Engineer: This site on an acylphosphatase from Planctomycetota is a mostly helical surface where small and nonpolar residues lie beside acidic ones. A binder has to cover the greasy part without burying those charges unpaired. Ours is a nanobody.

The target sequence: MTPTNAELIFHGRVQGVGFRATARDHARGVGLRGWVRNEADGTVRLVAQGPSEAVDCLRGLLESSFGAKITLVEQQTAFPVEEFSGFRILRG

The starting nanobody: EVQLVESGGGVVQPGGSLRLSCVASRISVSLIATAWYRQTPGNQRDWLATILPDGSTAYADSVKGRFTVSRDNAKNTVYLQMNSLRPEDTALYYCRDFINQYWGQGTLVTVSS

This is the structural model for those sequences.
């Protein structure tokens, strides 16, 4: 499995709907480290560290859970700046 | 130790359907994330679908809408229902615990007219 560090930005009605808690629980369930945070512009930012298929799975789980509330997902892969020890919600 | 064993592969025509089985031993499928993968010769194994303990599912774009993962806890079995099969779905199919990375022998699916 190829490890990756990915950043996902979720657009739409994604704040105040349980998105961060769901993302944390699913990320832990697929073995990802990182964090999720509400952004001031109304988006949710998610940084995930782990196998690329686990990132794909997490994105699929969130798209399935929130459906049309998600209007756009931006995703990019970046080198890790730090290693995370778990997956947590950060305050934005 | 913990094993997940694939079965149900075979030869089908394009447009056909097939259901694969993934039987677990020494662990309950209700406690793990179970994933399906496939592999063609000379390529890496591609992730297809995962079912989590809470029943949530996710699919790779290449199979979304055609493949369905499901679970029968009483039989300790996870299934992959494959519909609208295409020749490019020909591959060796594997199931495994998504987090603990043991590979079995797989089950061969051939889609050919």
């Amino acid at each position: 499995m190829t490890p990756t560090n990915a950043e996902l930005i979720f657009h739409g009605r994604v704040q105040g709907v349980g998105f961060r808690a769901t993302a944390r629980d699913h990320a832990r369930g697929v073995g990802l480290r990182g964090w999720v945070r509400n952004e001031a512009d109304g988006t949710v930012r998610l940084v995930a560290q782990g196998p690329s298929e686990a990132v794909d799975c997490l994105r699929g789980l969130l798209e399935s859970s929130f459906g049309a509330k998600i209007t756009l997902v931006e995703q990019q892969t970046a080198f890790p700046v730090e290693e995370f020890s778990g997956f947590r919600i950060l305050r934005g | 130790e913990v094993q997940l064993v694939e079965s149900g592969g075979g030869v089908v025509q394009p447009g056909g359907s097939l259901r694969l089985s993934c039987v677990a031993s020494r662990i309950s499928v209700s406690l793990i994330a179970t994933a399906w993968y496939r592999q063609t010769p000379g390529n890496q194994r591609d992730w297809l679908a995962t079912i989590l303990p809470d029943g949530s599912t996710a699919y790779a774009d290449s199979v979304k809408g055609r493949f369905t993962v499901s679970r029968d806890n009483a039989k300790n079995t996870v299934y992959l229902q494959m519909n609208s099969l295409r020749p490019e779905d020909t591959a060796l199919y594997y199931c495994r615990d998504f987090i603990n990375q043991y590979w079995g022998q797989g089950t061969l699916v051939t889609v050919s007219s």

Analyst: All structures and binding effects here are predictions from a model, not experimental findings. Numbering runs sequentially along each chain, with no antibody scheme.

At the start, the binder's framework Trp47 lies against target Glu53, Asp56 and Cys57. In CDR2, Thr50 meets target Cys57, Leu52 meets Leu61, and Ala58 touches both, plus Gly60. In CDR3, Phe98 covers target Val30, Glu53, Ala54 and Cys57, while Ile99 rests on Val30.

Engineer: The first round is L52D+D54W+F98W. What happens?

Analyst: Predicted affinity falls sharply, and no reliable pose emerges. Binder Asp52 puts a charge where leucine met target Leu61, Trp54 adds bulk near target His26, and Trp98 may outgrow the space phenylalanine filled. Any of these could be responsible. The starting design remains the parent sequence.

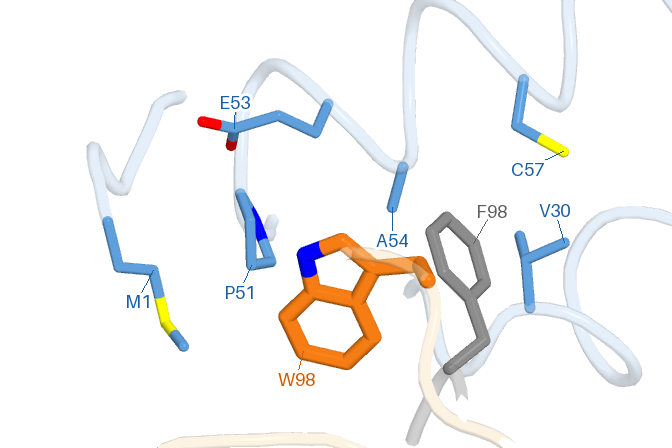
F98W near target Val30, Glu53, Ala54 and Cys57, with the old side chain gray, the new one orange and target residues blue. Here and below, any dashes link polar atoms that lie close in one sampled model; the description keeps to bonds found in a majority of the models.

Engineer: What about T57I, in CDR2?

Analyst: It scores above the start and becomes the parent sequence. Binder Thr57 grazed target Leu61 and Ser64, and isoleucine grazes only Leu61, which explains little. However, binder Leu52 now also reaches target Val30, so the benefit may come indirectly, from how the loop sits.

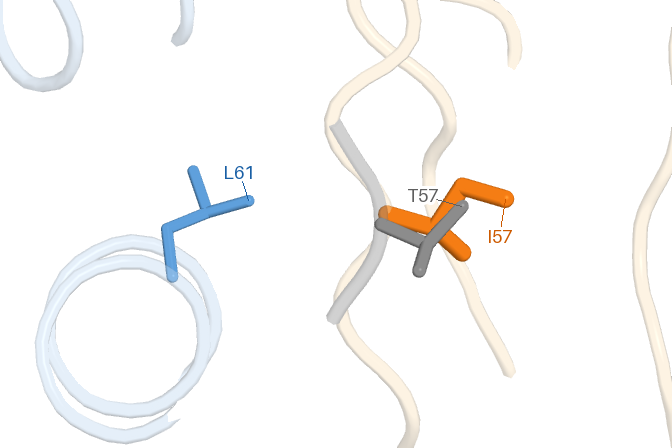
T57I beside target Leu61.

Engineer: How does A33D+F98L+I99L fare?

Analyst: It is a large predicted loss, with no dependable pose. Binder Ala33, in CDR1, brushed target Gly29, which offers aspartate no countercharge. Leu98 gives up the broad aromatic ring, and Leu99 reshapes a side chain that lay on target Val30 and Gly31. Their effects cannot be separated here.

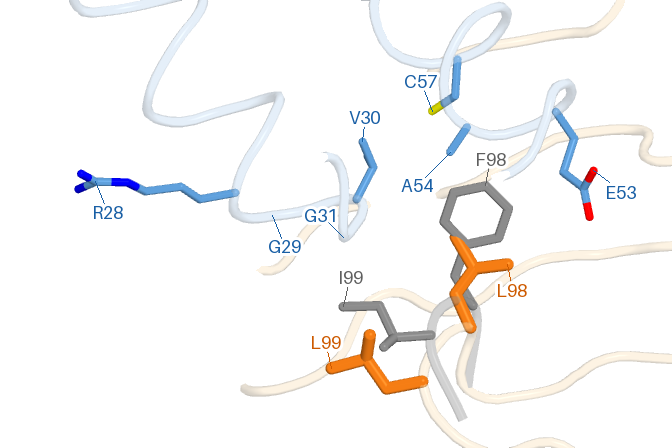
F98L and I99L overlaid on the parent pose, near target Val30, Gly31, Glu53 and Cys57.

Engineer: And A33P+I99L?

Analyst: The modelled interface improves, and both mutations join T57I in the parent sequence. Binder Pro33 brushes target Gly29 as alanine did, while Leu99 keeps target Val30 and loses Gly31. Proline may steady CDR1, but the contacts don't explain the gain, and neither mutation can take sole credit.

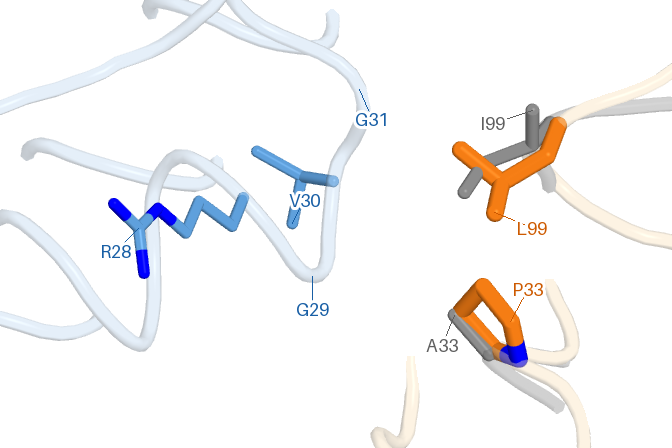
I99L and A33P with target Arg28, Gly29, Val30 and Gly31.

Engineer: Next is S56D+I57V+A58L, all in CDR2.

Analyst: That scores far below the parent sequence, and its placement is uncertain. The methyl group of binder Ala58 sat against target Cys57, Gly60 and Leu61, where leucine may not fit. Asp56 also adds charge at a glancing contact with target His26 and Leu61, and Val57 trims the isoleucine.

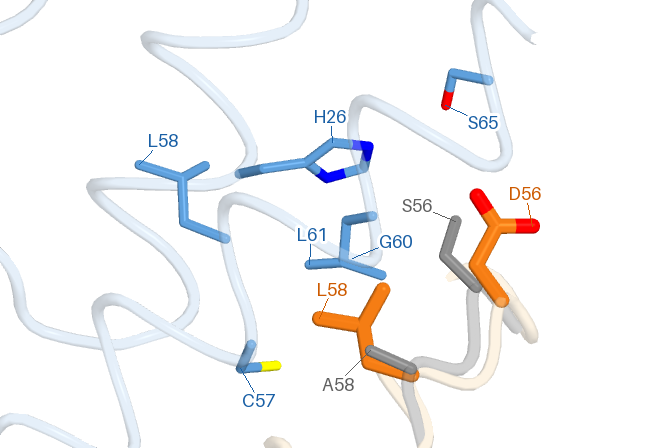
A58L and S56D overlaid on the parent pose, near target His26, Cys57, Gly60 and Leu61.

Engineer: What does P33I do alone?

Analyst: Predicted affinity falls steeply. Isoleucine still only skims target Gly29. Elsewhere, binder Lys64 gains a salt bridge to target Glu63, but binder Phe98 loses target Cys57. The bulkier residue may shift the nanobody, costing packing that the new charge pair cannot replace.

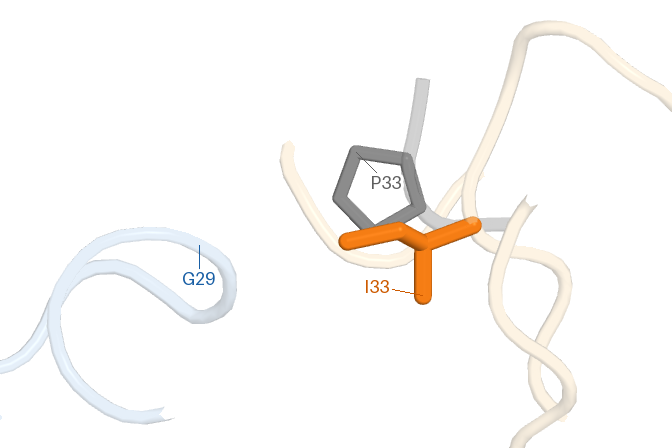
P33I beside target Gly29.

Engineer: How about L52Q+A58L+F98K?

Analyst: It is expected to be a much weaker binder, and it has no trustworthy pose. Binder Leu52 and Phe98 both covered target Val30, and glutamine and lysine bring polar ends that are costly to bury there. Leu58 may again crowd the helix.

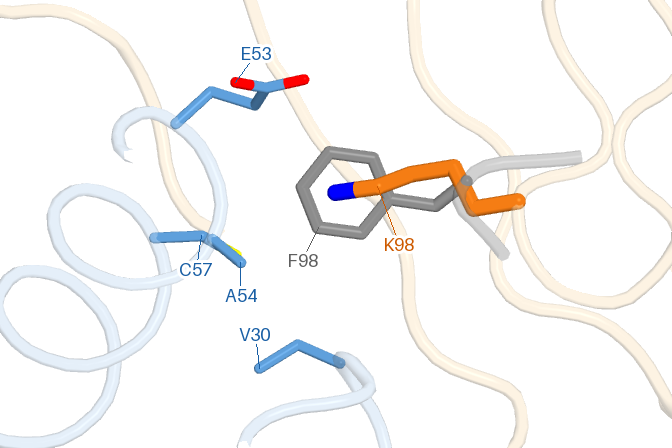
F98K overlaid on the parent pose, with target Val30, Glu53, Ala54 and Cys57.

Engineer: What comes of T50F+S56L, in CDR2?

Analyst: The modelled interface deteriorates badly, leaving the new contacts uncertain. Binder Thr50 sat directly on target Cys57, perhaps too close to admit a phenyl ring, while Ser56 only skirted target His26 and Leu61. Extra nonpolar surface is apparently not enough.

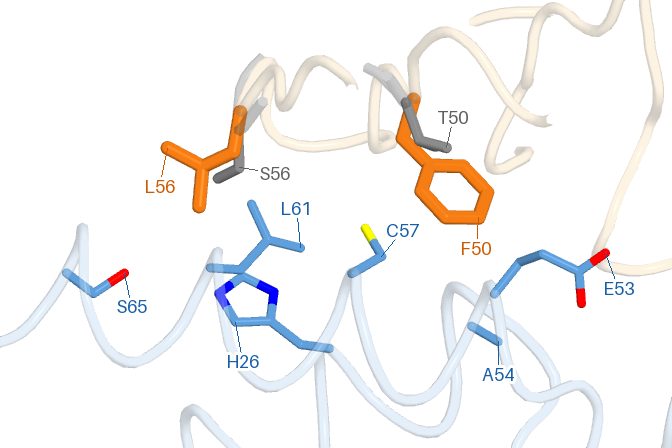
T50F and S56L near target His26, Glu53, Cys57 and Leu61.

Engineer: And the round with L52W+A58L+L99I?

Analyst: A heavy predicted loss follows, without a settled pose. Binder Ile99 restores a residue that previously fitted against target Val30. Suspicion therefore falls more on bulk: Trp52 where leucine spanned target Val30 and Leu61, and Leu58 facing target Gly60.

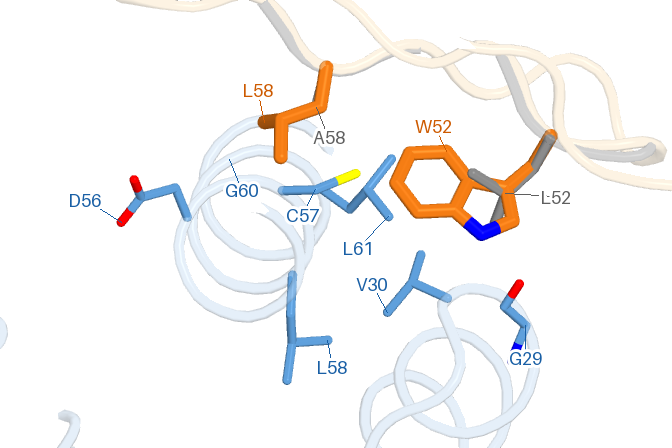
L52W and A58L overlaid on the parent pose, near target Val30, Cys57, Gly60 and Leu61.

Engineer: Where does T50A+A58M+L99R land?

Analyst: It scores far below the parent sequence, with no clear placement. Binder Ala50 offers less surface to target Cys57, Met58 puts a long chain where a methyl sufficed, and Arg99 brings charge to target Val30. Each is a plausible cost.

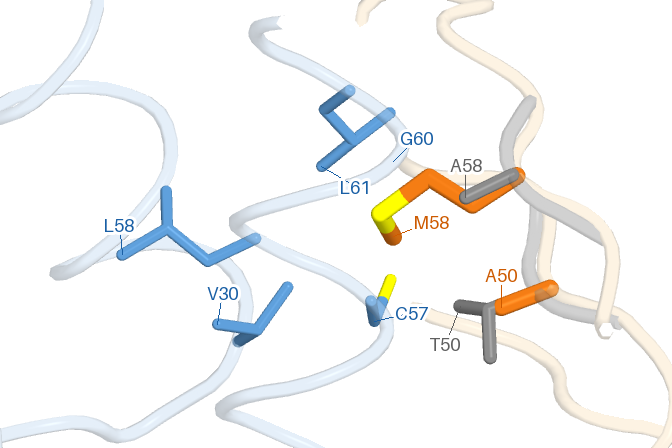
A58M and T50A overlaid on the parent pose, near target Cys57, Gly60 and Leu61.

Engineer: What about L52Y+I57V+R96W?

Analyst: Predicted affinity falls a long way, and the pose is unresolved. In the parent sequence, CDR3's Arg96 forms a salt bridge with target Glu53, which tryptophan cannot make. Binder Tyr52 and Val57 also change the fit around target Leu61, so the charge pair is only one candidate.

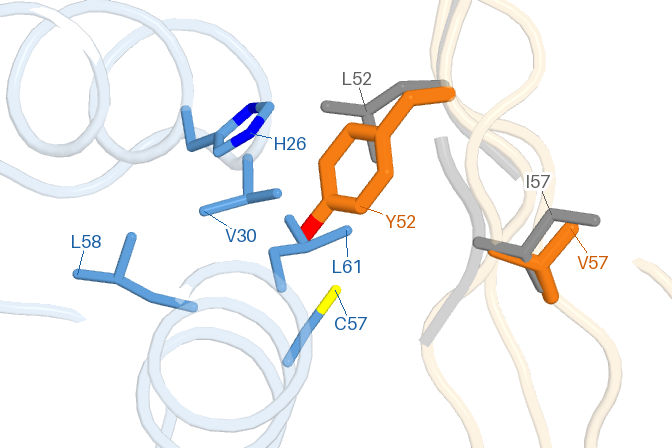
L52Y and I57V overlaid on the parent pose, near target His26, Val30 and Leu61.

Engineer: How does A58S+F98L compare?

Analyst: It is expected to be a far weaker binder, with no firm pose. Binder Ser58 stays small but adds a hydroxyl by target Gly60 and Leu61, possibly without a partner. Leu98 stays nonpolar but lacks the flat face that stretched from target Val30 to Cys57. Even conservative mutations fare poorly in this pairing.

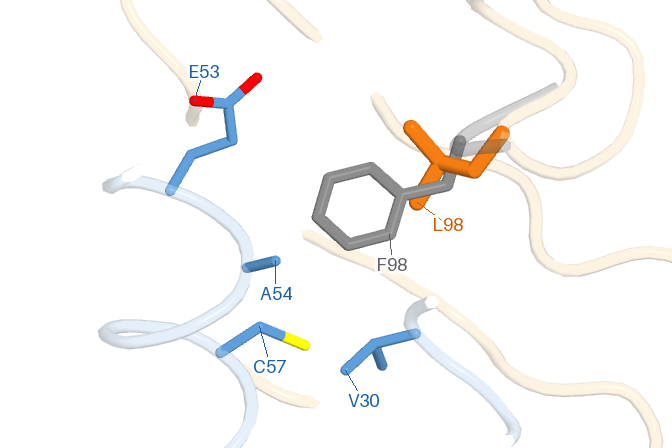
F98L overlaid on the parent pose, with target Val30, Glu53, Ala54 and Cys57.

Engineer: Then I57L+F98R+L99K?

Analyst: The modelled interface deteriorates severely, and no convincing pose remains. Target Glu53 might seem to invite positive charge, but binder Arg98 and Lys99 replace both CDR3 side chains covering nonpolar target Val30. Leu57 alters only a faint contact with target Leu61.

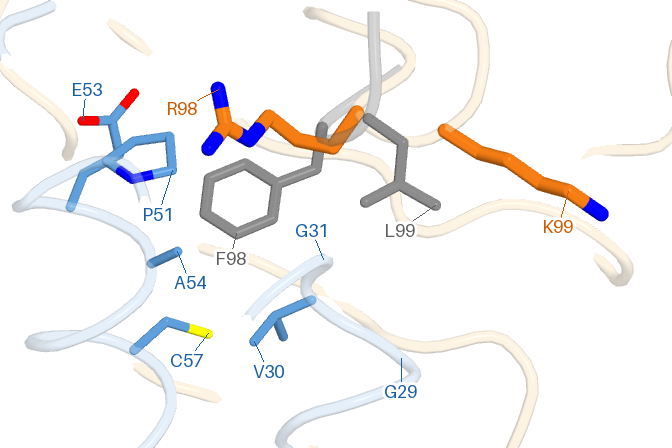
F98R and L99K overlaid on the parent pose, near target Val30, Glu53 and Cys57.

Engineer: What is the result of P33A+S56D+R96L?

Analyst: A large predicted loss, with the binding geometry in doubt. Binder Leu96 cannot pair with target Glu53, and Asp56 makes the nanobody still more negative opposite an acidic helix. Charge is a reasonable explanation, though the proline near target Gly29 goes too.

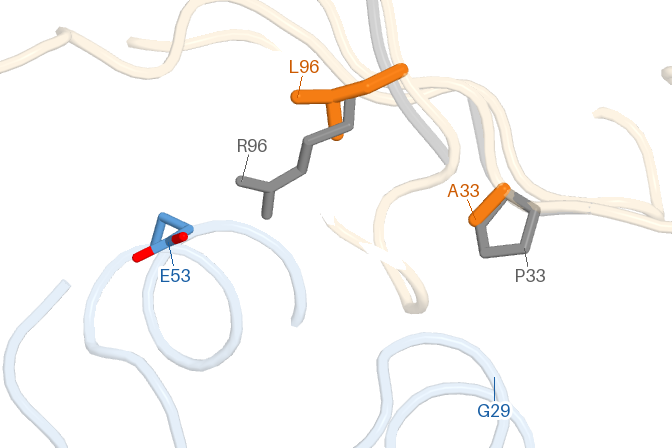
P33A and R96L overlaid on the parent pose, with target Gly29 and Glu53.

Engineer: And A58W+F98I?

Analyst: This pair scores far below the parent sequence and cannot be placed reliably. Binder Trp58 points the largest side chain at the close approach to target Gly60, while branched Ile98 probably covers target Ala54 and Cys57 less well than a ring does.

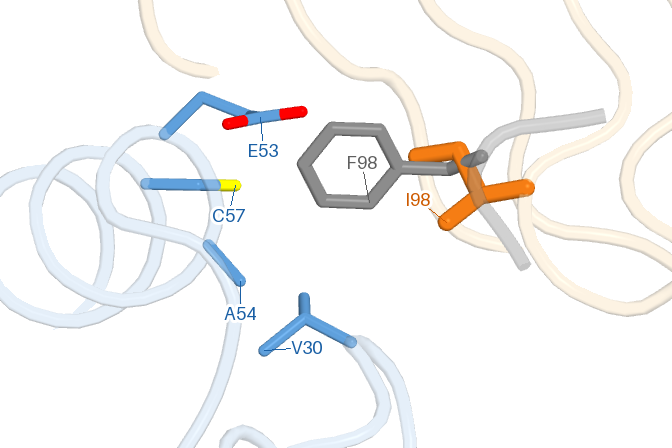
F98I overlaid on the parent pose, with target Val30, Glu53, Ala54 and Cys57.

Engineer: What happens with S56N+I57K+F98H?

Analyst: Predicted affinity falls sharply, and the new contacts are unclear. Binder His98 keeps a ring, but a smaller, more polar one, likely less suited to target Val30 and Ala54. Asn56 and Lys57 change the rim near target Leu61 and may contribute.

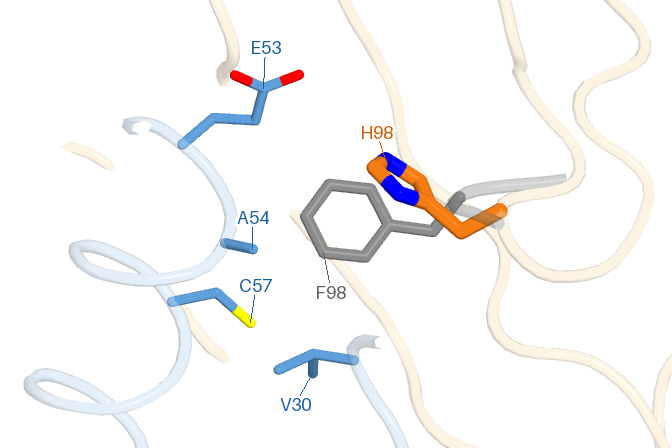
F98H overlaid on the parent pose, with target Val30, Glu53, Ala54 and Cys57.

Engineer: How about P33A+D54S+I57T?

Analyst: The modelled interface deteriorates greatly, with no dependable pose. Binder Pro33, Asp54 and Ile57 only grazed target Gly29, His26 and Leu61, respectively, so contacts don't account for it. Two of these mutations reverse changes from favorable rounds, suggesting that peripheral positions matter, perhaps through loop shape.

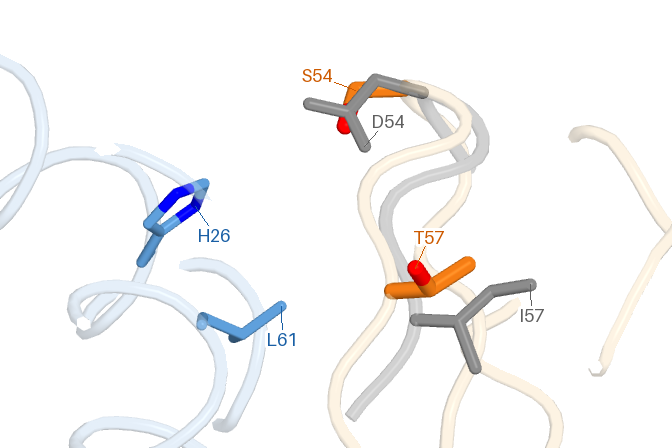
I57T and D54S with target His26 and Leu61.

Engineer: And L52V+P53V+N100K?

Analyst: Predicted affinity rises, and all three enter the parent sequence. Binder Val52 keeps target Leu61 but gives up Val30. Binder positions 53, in CDR2, and 100, in CDR3, make no lasting contact before or after, so the contacts leave the gain unexplained. A reshaped CDR2 or added positive charge facing an acidic site might help, but neither is isolated.

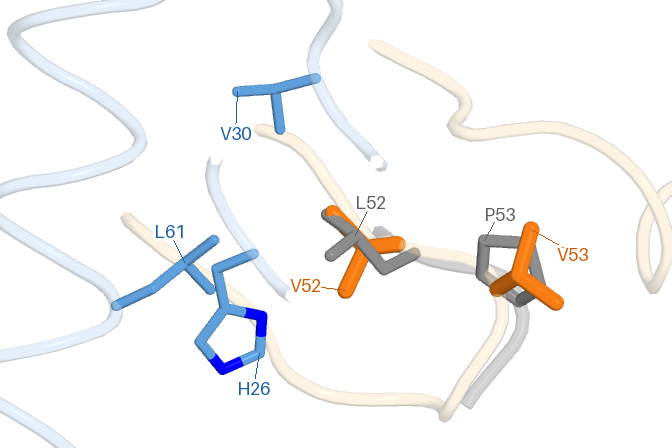
L52V and P53V near target His26, Val30 and Leu61.

Engineer: Which design is best overall?

Analyst: That one, carrying A33P+L52V+P53V+T57I+I99L+N100K. It scores far above the start, and its interface is predicted with confidence.

Its sequence: EVQLVESGGGVVQPGGSLRLSCVASRISVSLIPTAWYRQTPGNQRDWLATIVVDGSIAYADSVKGRFTVSRDNAKNTVYLQMNSLRPEDTALYYCRDFLKQYWGQGTLVTVSS

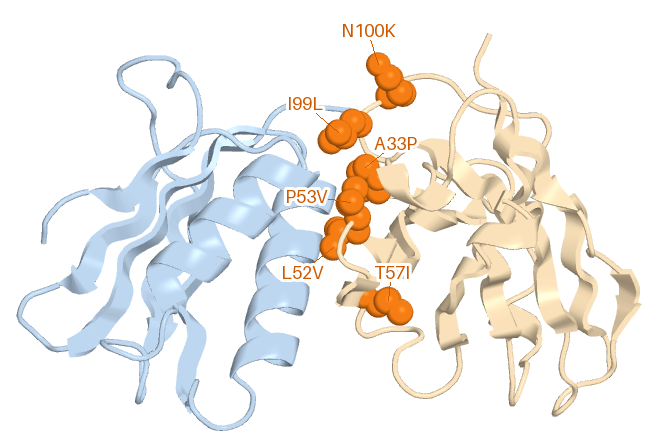
The whole final complex, with the target pale blue, the binder pale orange and side chains that differ from the start as orange spheres.

Engineer: So what does this target want from a binder?

Analyst: The predictions favor a close, largely nonpolar fit around target Cys57, made by the binder's aromatic Trp47 and Phe98 and its small Thr50 and Ala58. On either side they favor modest aliphatic residues, with binder Val52 on target Leu61 and Leu99 on target Val30. Target Glu53 has polar partners, a salt bridge from binder Arg96 and a hydrogen bond from framework Tyr37, while binder Gln101 rests on target Met1. At the rim, binder Pro33 and Ile57 are favored despite little contact.

On the binder, the predictions argue against replacing Phe98 or Arg96, enlarging positions 50, 52 or 58, putting charge at 52 or 99, or placing isoleucine at 33. Only the last of those warnings rests on a single mutation; the others are inferred from combinations.